# Tuning an antibody Fv against an ArsR family regulator

The target is an ArsR family transcriptional regulator from Brevibacterium jeotgali.

Target sequence: MADPTRSRVLLALLARPSYPSQLARDLDLTRPNVSNHLTCLRDCGIVVAQMEGRQTRYEIADPHLTRALNALVEVTLAVDVDAPCIDPGCSVLGCCHTAEGSA

Starting Fv, with each chain numbered sequentially: VH: QVQLVQSGAEVKKPGSSVKVSCKASGYRITDYFTHWVRQAPGQGLEWIGYILHGHGGIEYNQNFKDKATITADESTNTAYMELSSLRSEDTAFYFCARQEDDDDYWGQGTTVTVSS VL: DIQLTQSPSSLSASVGDRVTMSCKSSQSLYSSRYERNLLAWYQQKPGKAPKLLIYWADDLASGVPSRFSGSGSGTDFTLTISSLQPEDIATYYCHQEAKGYTFGGGTKLEIK

A model of the two together, with the target as the first chain:
Amino acid sequence: MADPTRSRVLLALLARPSYPSQLARDLDLTRPNVSNHLTCLRDCGIVVAQMEGRQTRYEIADPHLTRALNALVEVTLAVDVDAPCIDPGCSVLGCCHTAEGSA
Amino acid sequence: QVQLVQSGAEVKKPGSSVKVSCKASGYRITDYFTHWVRQAPGQGLEWIGYILHGHGGIEYNQNFKDKATITADESTNTAYMELSSLRSEDTAFYFCARQEDDDDYWGQGTTVTVSS
Amino acid sequence: DIQLTQSPSSLSASVGDRVTMSCKSSQSLYSSRYERNLLAWYQQKPGKAPKLLIYWADDLASGVPSRFSGSGSGTDFTLTISSLQPEDIATYYCHQEAKGYTFGGGTKLEIK
């Protein structure tokens, strides 16, 4: 089952590069919760992080991935219980192996 | 709460290496950049580099590229800095730090002394 | 590399005095992306790690007394202590975060 919070974080990054504190405020999430999802997306290679001043800036790792994800967003899809994932790239081993911590 | 605890003081001979640890608690090291900074006796502060665990998250000060190796271990929530080919000029206090927005957390510092 | 020059290198003042110290950068620290000057001020006491006082040139860090303030932009920055307290005896460093991470040489503050 896809994590709806992680999907909201990803959709925000499709719109523009973002920071953990901004995402937490914009999505009404805790800062640790946002950081866990960003770490998972980074470990999967979907996003990259850059240190800019005192801010960690996240963005989609590759323009081709941005285009693919935007194309999927433009198509109205019902989540099929028989379908493993909307994004074919989401099958990368090691993706999101971080344990969901109490936060 | 958030805390960074560094390994103890080290006395080393020239030509050897040392590995300083920085154990984080209260947060996961995979979520934040960890910086390394040194301060030679009676001198100012000098940035060594930083790490974010995972893809693309390491950068070094050019002056330390051949001296320092920064790593992290997610399973122990610990960052490491190894100094190679030690010289007397490497005698200093070494700090790890987490810096983001208005939050700054520093380790207590580790003295590395290089003498024969 | 961005170089930071702090002045004076040492400063002596009395409790209650207004204290100022300067940090000059070899390049502008202004970031149009953040609309901020990417400069921080740190306080360090002997044998202790640095403590953040000011970030983004003029924003007070959490838990720092309001007698500390930062000002300036571009290449010229000032740290001010409005009424010096005995516990403010320390060395103060500016720190640029615009391109790499560089510290100034420090200003040592003492009580007369």

All structures and binding outcomes here are computed predictions, not experimental measurements.

## Round 1

The heavy chain takes three substitutions: D to L at position 31, L to Q at 52, and D to S at 104. D31 rests against target S35 and hydrogen bonds to T39, L52 leans on target R42, and D104 forms a salt bridge with target R54.

The variant scores far below the starting design, which remains the baseline. It has no reliable modelled placement on the target. Removing a hydrogen bond partner, a nonpolar contact and a charge pair together is probably too much.

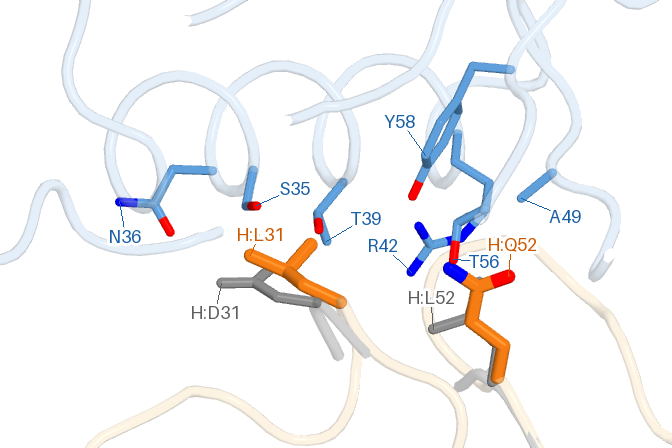
Heavy D to L at 31 and L to Q at 52, overlaid on the earlier pose near target S35, T39 and R42, with old side chains gray, new ones orange and target residues blue. The close-ups each come from a single predicted structure, whose polar contacts are dashed; the text goes by what most predictions agree on, which may be fewer bonds.

## Round 2

Here the substitutions are D to N at heavy 31, G to N at heavy 57, and Y to F at light 101. D31 meets target S35 and T39, G57 has no consistent contact, and Y101 sits on target G53, hydrogen bonding to its backbone.

This scores above the baseline, and all three carry forward. Heavy N31 keeps the old contacts and adds a hydrogen bond to target N36, plausibly because an amide can donate as well as accept. Heavy N57 only grazes target A49. Light F101 gives up the hydrogen bond but lies against target M51 and G53. The credit can't be divided.

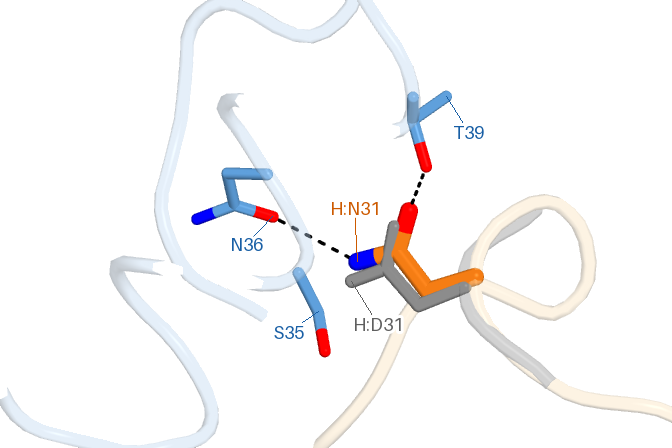
Heavy D to N at 31, with target S35, N36 and T39.

## Round 3

Next come G to M at heavy 26, D to Q at heavy 103, and Y to N at light 55. G26 and D103 merely brush target A103 and R54 respectively, while Y55 presses against R54.

The result scores far below the baseline, with no dependable bound structure. An aromatic ring makes a good surface for arginine, so losing light Y55 is a reasonable suspect, though replacing the glycine could also strain its loop.

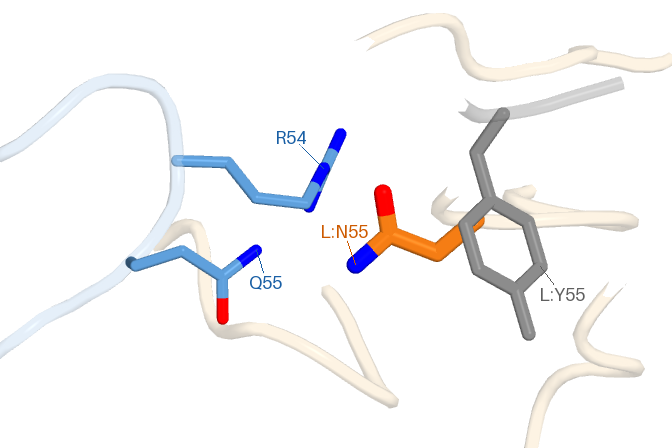
Light Y to N at 55, with target R54 and Q55.

## Round 4

This round changes R to P at heavy 28, L to F at heavy 52, and E to R at light 97. In the baseline, R28 contacts target A103, L52 contacts R42, and E97 lies against target G53 and R54, pairing with the latter's charge.

Together they score far below the baseline, and the docking is uncertain. Light R97 would put a positive charge beside target R54, which seems the likeliest problem, although the heavy substitutions may contribute.

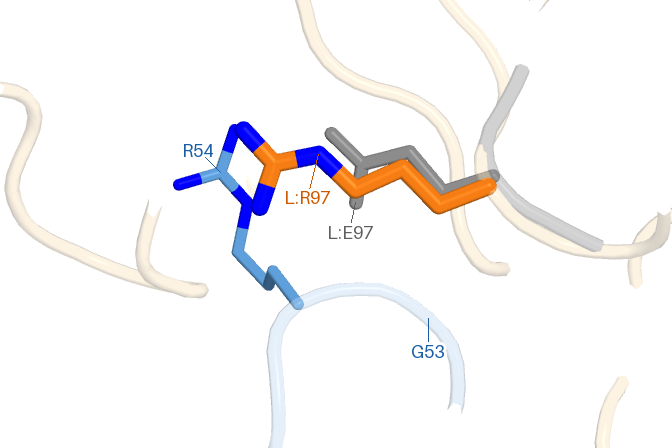
Light E to R at 97, overlaid on the earlier pose beside target G53 and R54.

## Round 5

The substitutions are H to Y at heavy 55, Y to Q at light 55, and F to W at light 101. H55 touches target R42 and D43, hydrogen bonding to D43. Y55 supports target R54, and F101 covers M51 and G53.

The design scores below the baseline and is dropped. Light Q55 still touches target R54 and adds a hydrogen bond, but heavy Y55 hardly reaches R42 and light W101 hardly reaches M51. Light W56 also loses target Q55. The larger rings apparently fit less snugly.

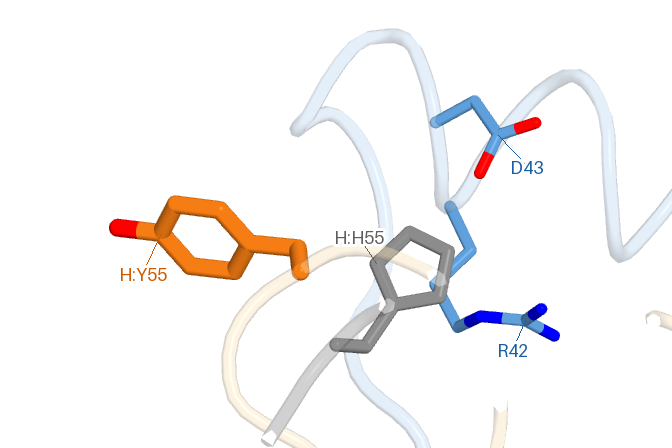
Heavy H to Y at 55, with target R42 and D43.

## Round 6

All three substitutions fall in the first heavy loop: Y to I at 27, N to L at 31, and Y to L at 32. N31 rests on target S35 and hydrogen bonds to N36 and T39. Y27 skims target A103, and Y32 skims R31 and S35.

This combination scores far below the baseline and yields no trustworthy complex. Leucine at heavy 31 has now appeared in two large drops, consistent with this polar stretch of target helix needing a hydrogen bonding partner.

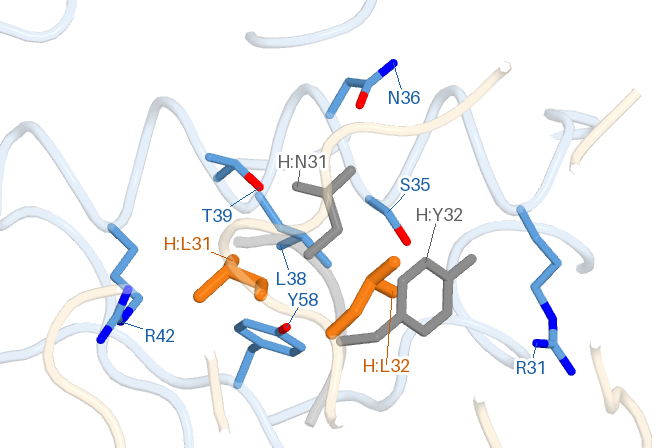
Heavy N to L at 31 and Y to L at 32, with target R31, S35, N36 and T39.

## Round 7

In the third heavy loop, E goes to Q at 100 and D to P at 101. E100 has only glancing contacts with target P20, R31, R54 and T56. D101 forms a salt bridge with target R31 and hydrogen bonds to S21, Q55 and R54, including a backbone-to-backbone bond with R54.

The pair scores far below the baseline, without a convincing placement. Proline has neither a carboxylate nor a backbone NH, so it probably cannot sustain that network.

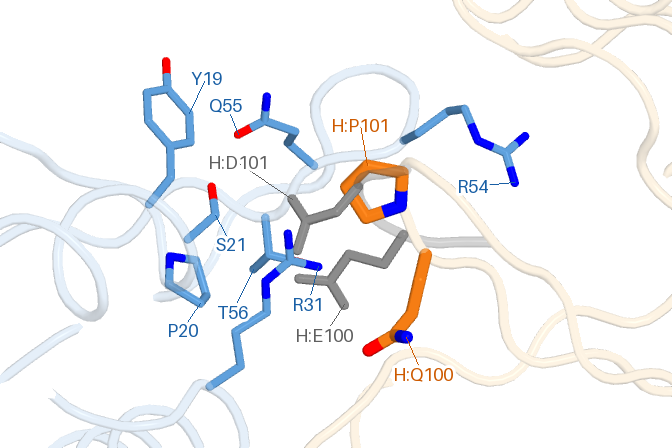
Heavy E to Q at 100 and D to P at 101, with target S21, R31, R54 and Q55.

## Round 8

Now it is F to A at heavy 33, L to V at heavy 52, and R to K at light 33. F33 lies across target Q50, M51 and T56, and L52 against R42. Light R33 forms a salt bridge with target E52, close to the positive R57.

The variant scores far below the baseline, and its binding mode is unresolved. Lysine preserves the charge, so I would suspect the two shortened heavy side chains, especially the missing ring over the target's strands.

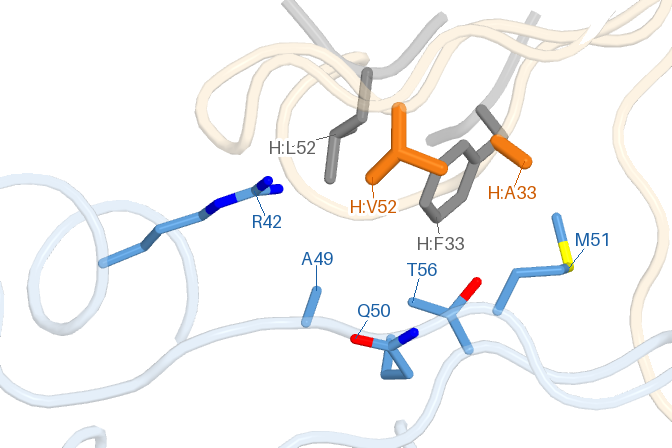
Heavy F to A at 33 and L to V at 52, with target R42, Q50, M51 and T56.

## Round 9

The heavy chain changes from Y to W at 27 and from D to L at 101. Y27 only brushes target A103, whereas D101 engages S21, R31, R54 and Q55.

With these, the design scores far below the baseline and finds no reliable pose. Leucine retains the backbone NH that proline lacks, which suggests the acidic side chain itself matters, although heavy W27 clouds the comparison.

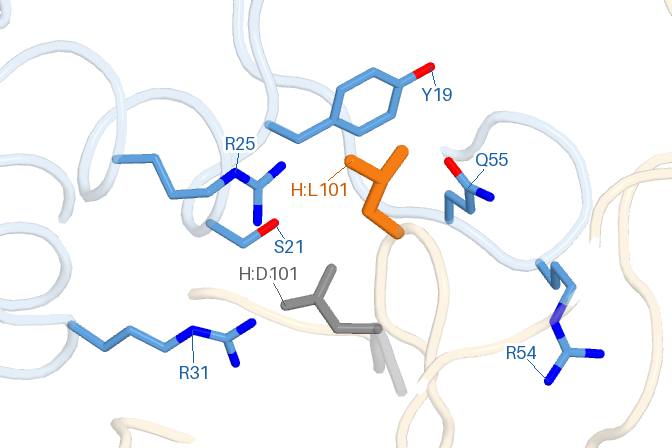
Heavy D to L at 101, with target S21, R31, R54 and Q55.

## Round 10

This set is F to T at heavy 33, L to E at heavy 52, and H to L at heavy 55. F33 covers target Q50, M51 and T56, L52 meets R42, and H55 touches R42 while hydrogen bonding to D43.

It scores far below the baseline, with no credible docked structure. Glutamate might in principle pair with target R42, but any such benefit is probably outweighed by the lost aromatic and leucine packing.

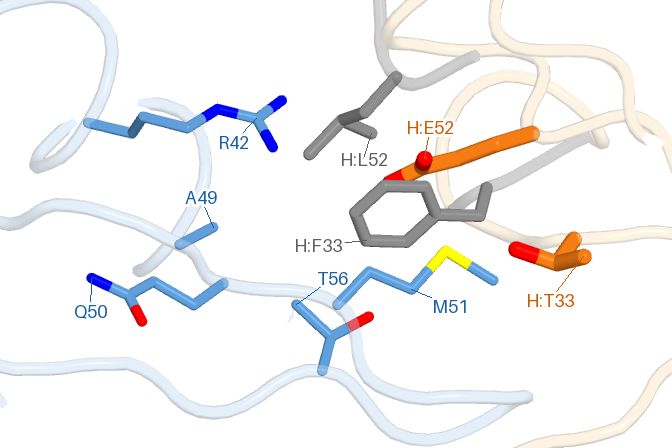
Heavy F to T at 33 and L to E at 52, with target R42, Q50, M51 and T56.

## Round 11

The substitutions are Q to M at heavy 99 and N to Y at light 37. Q99 just grazes target R54, and N37 makes no lasting target contact.

The pair scores above the baseline, and both are kept. Heavy M99 still only grazes R54, and light Y37 has no steady contact either. Heavy T30 and H55 even lose their hydrogen bonds to target R42 and D43, and light F101 leaves G53. The contacts don't explain this gain.

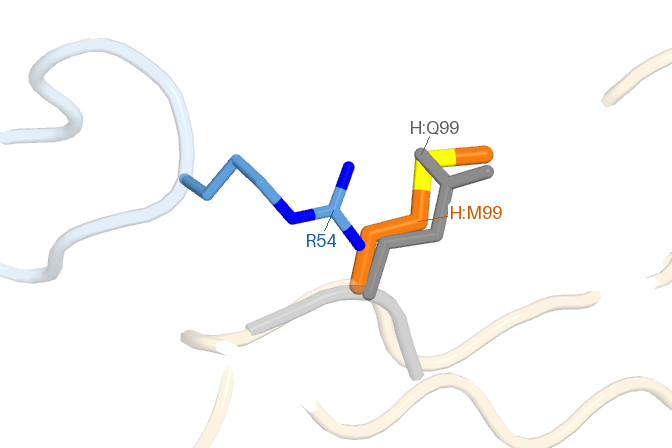
Heavy Q to M at 99, with target R54.

## Round 12

Here D goes to P at heavy 101 and A to G at light 40. D101 still holds target S21, R31, R54 and Q55, while A40 is at the fringe of R54.

This scores far below the updated baseline, and the complex cannot be placed with confidence. Three variants lacking heavy D101 have now dropped sharply, each with a different companion substitution, so its loss is the likely common cause.

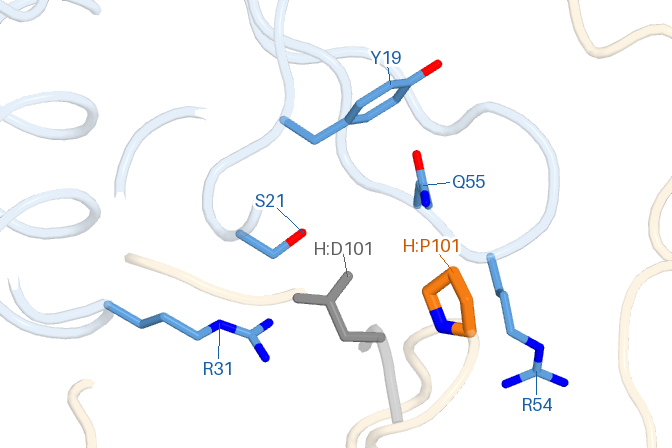
Heavy D to P at 101, with target S21, R31, R54 and Q55.

## Round 13

The heavy chain takes Y to L at 50, L to Y at 52, and D to Q at 104. Y50 rests on target M51, L52 on R42, and D104 pairs with the charge of R54.

The trio scores far below the baseline, with no settled pose. As in round 1, heavy L52 and D104 disappear together, so their effects can't be separated. Losing the ring beside target M51 may add to the cost.

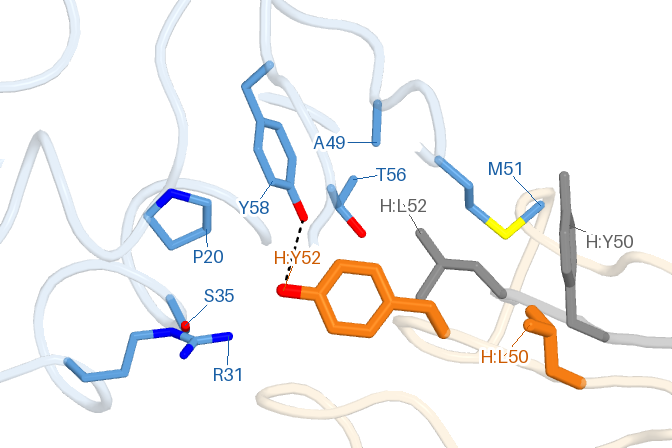
Heavy Y to L at 50 and L to Y at 52, with target A49, M51, T56 and Y58.

## Round 14

This round brings H to D at heavy 53, D to G at heavy 103, and S to L at light 31. H53 makes a backbone hydrogen bond with target R42, D103 skims R31 and R54, and S31 has no regular contact.

The variant scores above the baseline and replaces it, with all three retained. Heavy D53 forms a salt bridge with target R42, despite the nearby negative D43. Heavy G103 has no steady contact, and light L31 brushes target E52. Elsewhere, heavy T30 regains its bond to R42 and heavy Y32 packs against and hydrogen bonds to target R31, while heavy D101 and light E97 shed some contacts. The new charge pair is a plausible contributor, but it isn't tested alone.

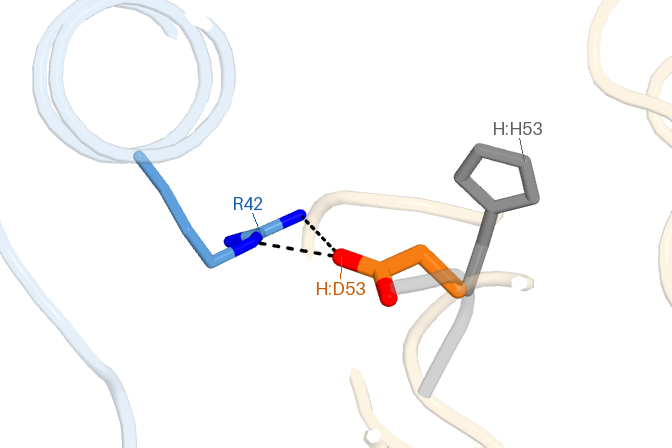
Heavy H to D at 53, with target R42.

## Round 15

The substitutions are G to T at heavy 56 and A to H at light 61. Neither original residue consistently touches the target.

The design scores about level with the baseline, which stays in place. Neither new side chain makes a steady contact, so these positions probably have little influence on the interface.

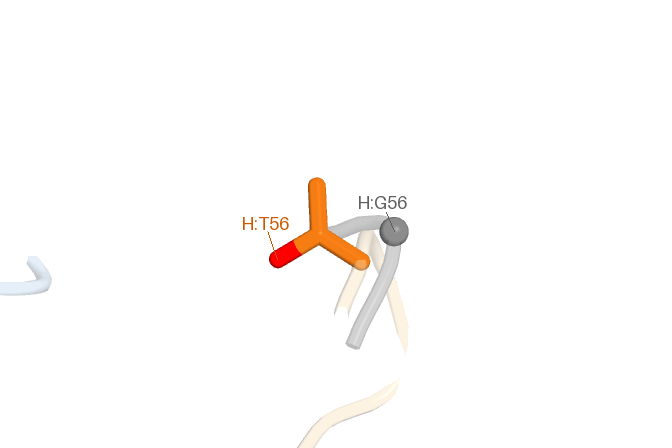
Heavy G to T at 56, with no target residue near enough to draw.

## Round 16

Here T goes to R at heavy 30, F to W at heavy 33, and R to T at light 33. T30 makes a backbone hydrogen bond with target R42, and F33 covers Q50, M51 and T56. Light R33 pairs with target E52 while lying against the positive R57.

This scores roughly even with the baseline and is not adopted. Heavy W33 keeps the packing and adds a hydrogen bond to target T56. Heavy R30 gains a salt bridge with target D43 and a backbone bond to T39, but brings positive charge near R42. Light T33 loses both the attraction to E52 and the repulsion from R57. Gains and losses may simply cancel.

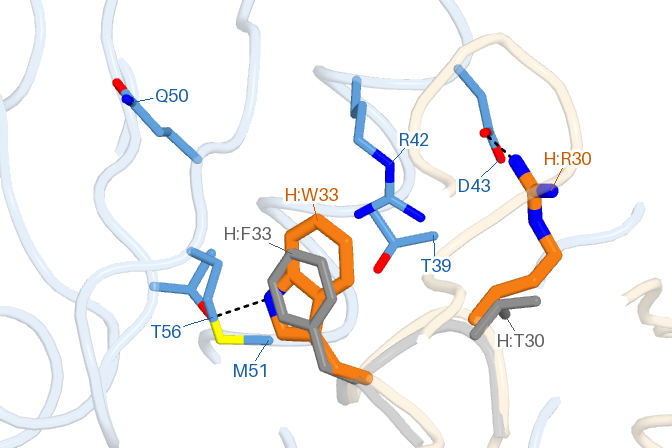
Heavy T to R at 30 and F to W at 33, with target R42, D43, M51 and T56.

## The best design and what the target favors

The best design comes from round 14 and scores far above the start, with a confidently predicted interface. It carries heavy N31, D53, N57, M99 and G103, plus light L31, Y37 and F101.

Final sequence: VH: QVQLVQSGAEVKKPGSSVKVSCKASGYRITNYFTHWVRQAPGQGLEWIGYILDGHGNIEYNQNFKDKATITADESTNTAYMELSSLRSEDTAFYFCARMEDDGDYWGQGTTVTVSS VL: DIQLTQSPSSLSASVGDRVTMSCKSSQSLYLSRYERYLLAWYQQKPGKAPKLLIYWADDLASGVPSRFSGSGSGTDFTLTISSLQPEDIATYYCHQEAKGFTFGGGTKLEIK

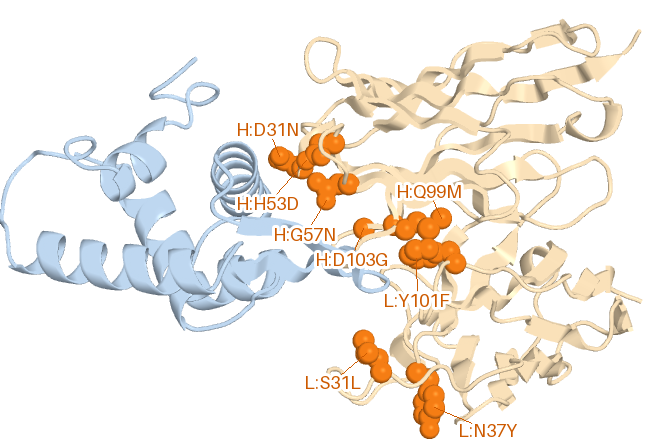
The final complex, with the target pale blue, the binder pale orange and side chains that differ from the start as orange spheres.

Since substitutions always come in groups, these preferences are inferences. Above all, the predictions favor acidic partners for the target's arginines. Heavy E100, D101 and D102 gather around target R31, with D101 the best-supported anchor. Heavy D104 and light E97 pair with target R54, which light Y42, L52 and Y55 also surround. Heavy D53 pairs with target R42.

Over the target's strands, the models favor aromatic rings: F or W at heavy 33, Y at heavy 50 and F at light 101 around target M51, with light Y34 and W56 against target Q55. Against target N36 and T39, they favor a small polar residue such as asparagine at heavy 31. Leucine looks safest at heavy 52, since every variant replacing it scores far below its baseline.

For predicted binding, avoid proline or leucine at heavy 101, leucine at heavy 31, small side chains at heavy 33, and neutralizing or reversing the charges that pair with target R54.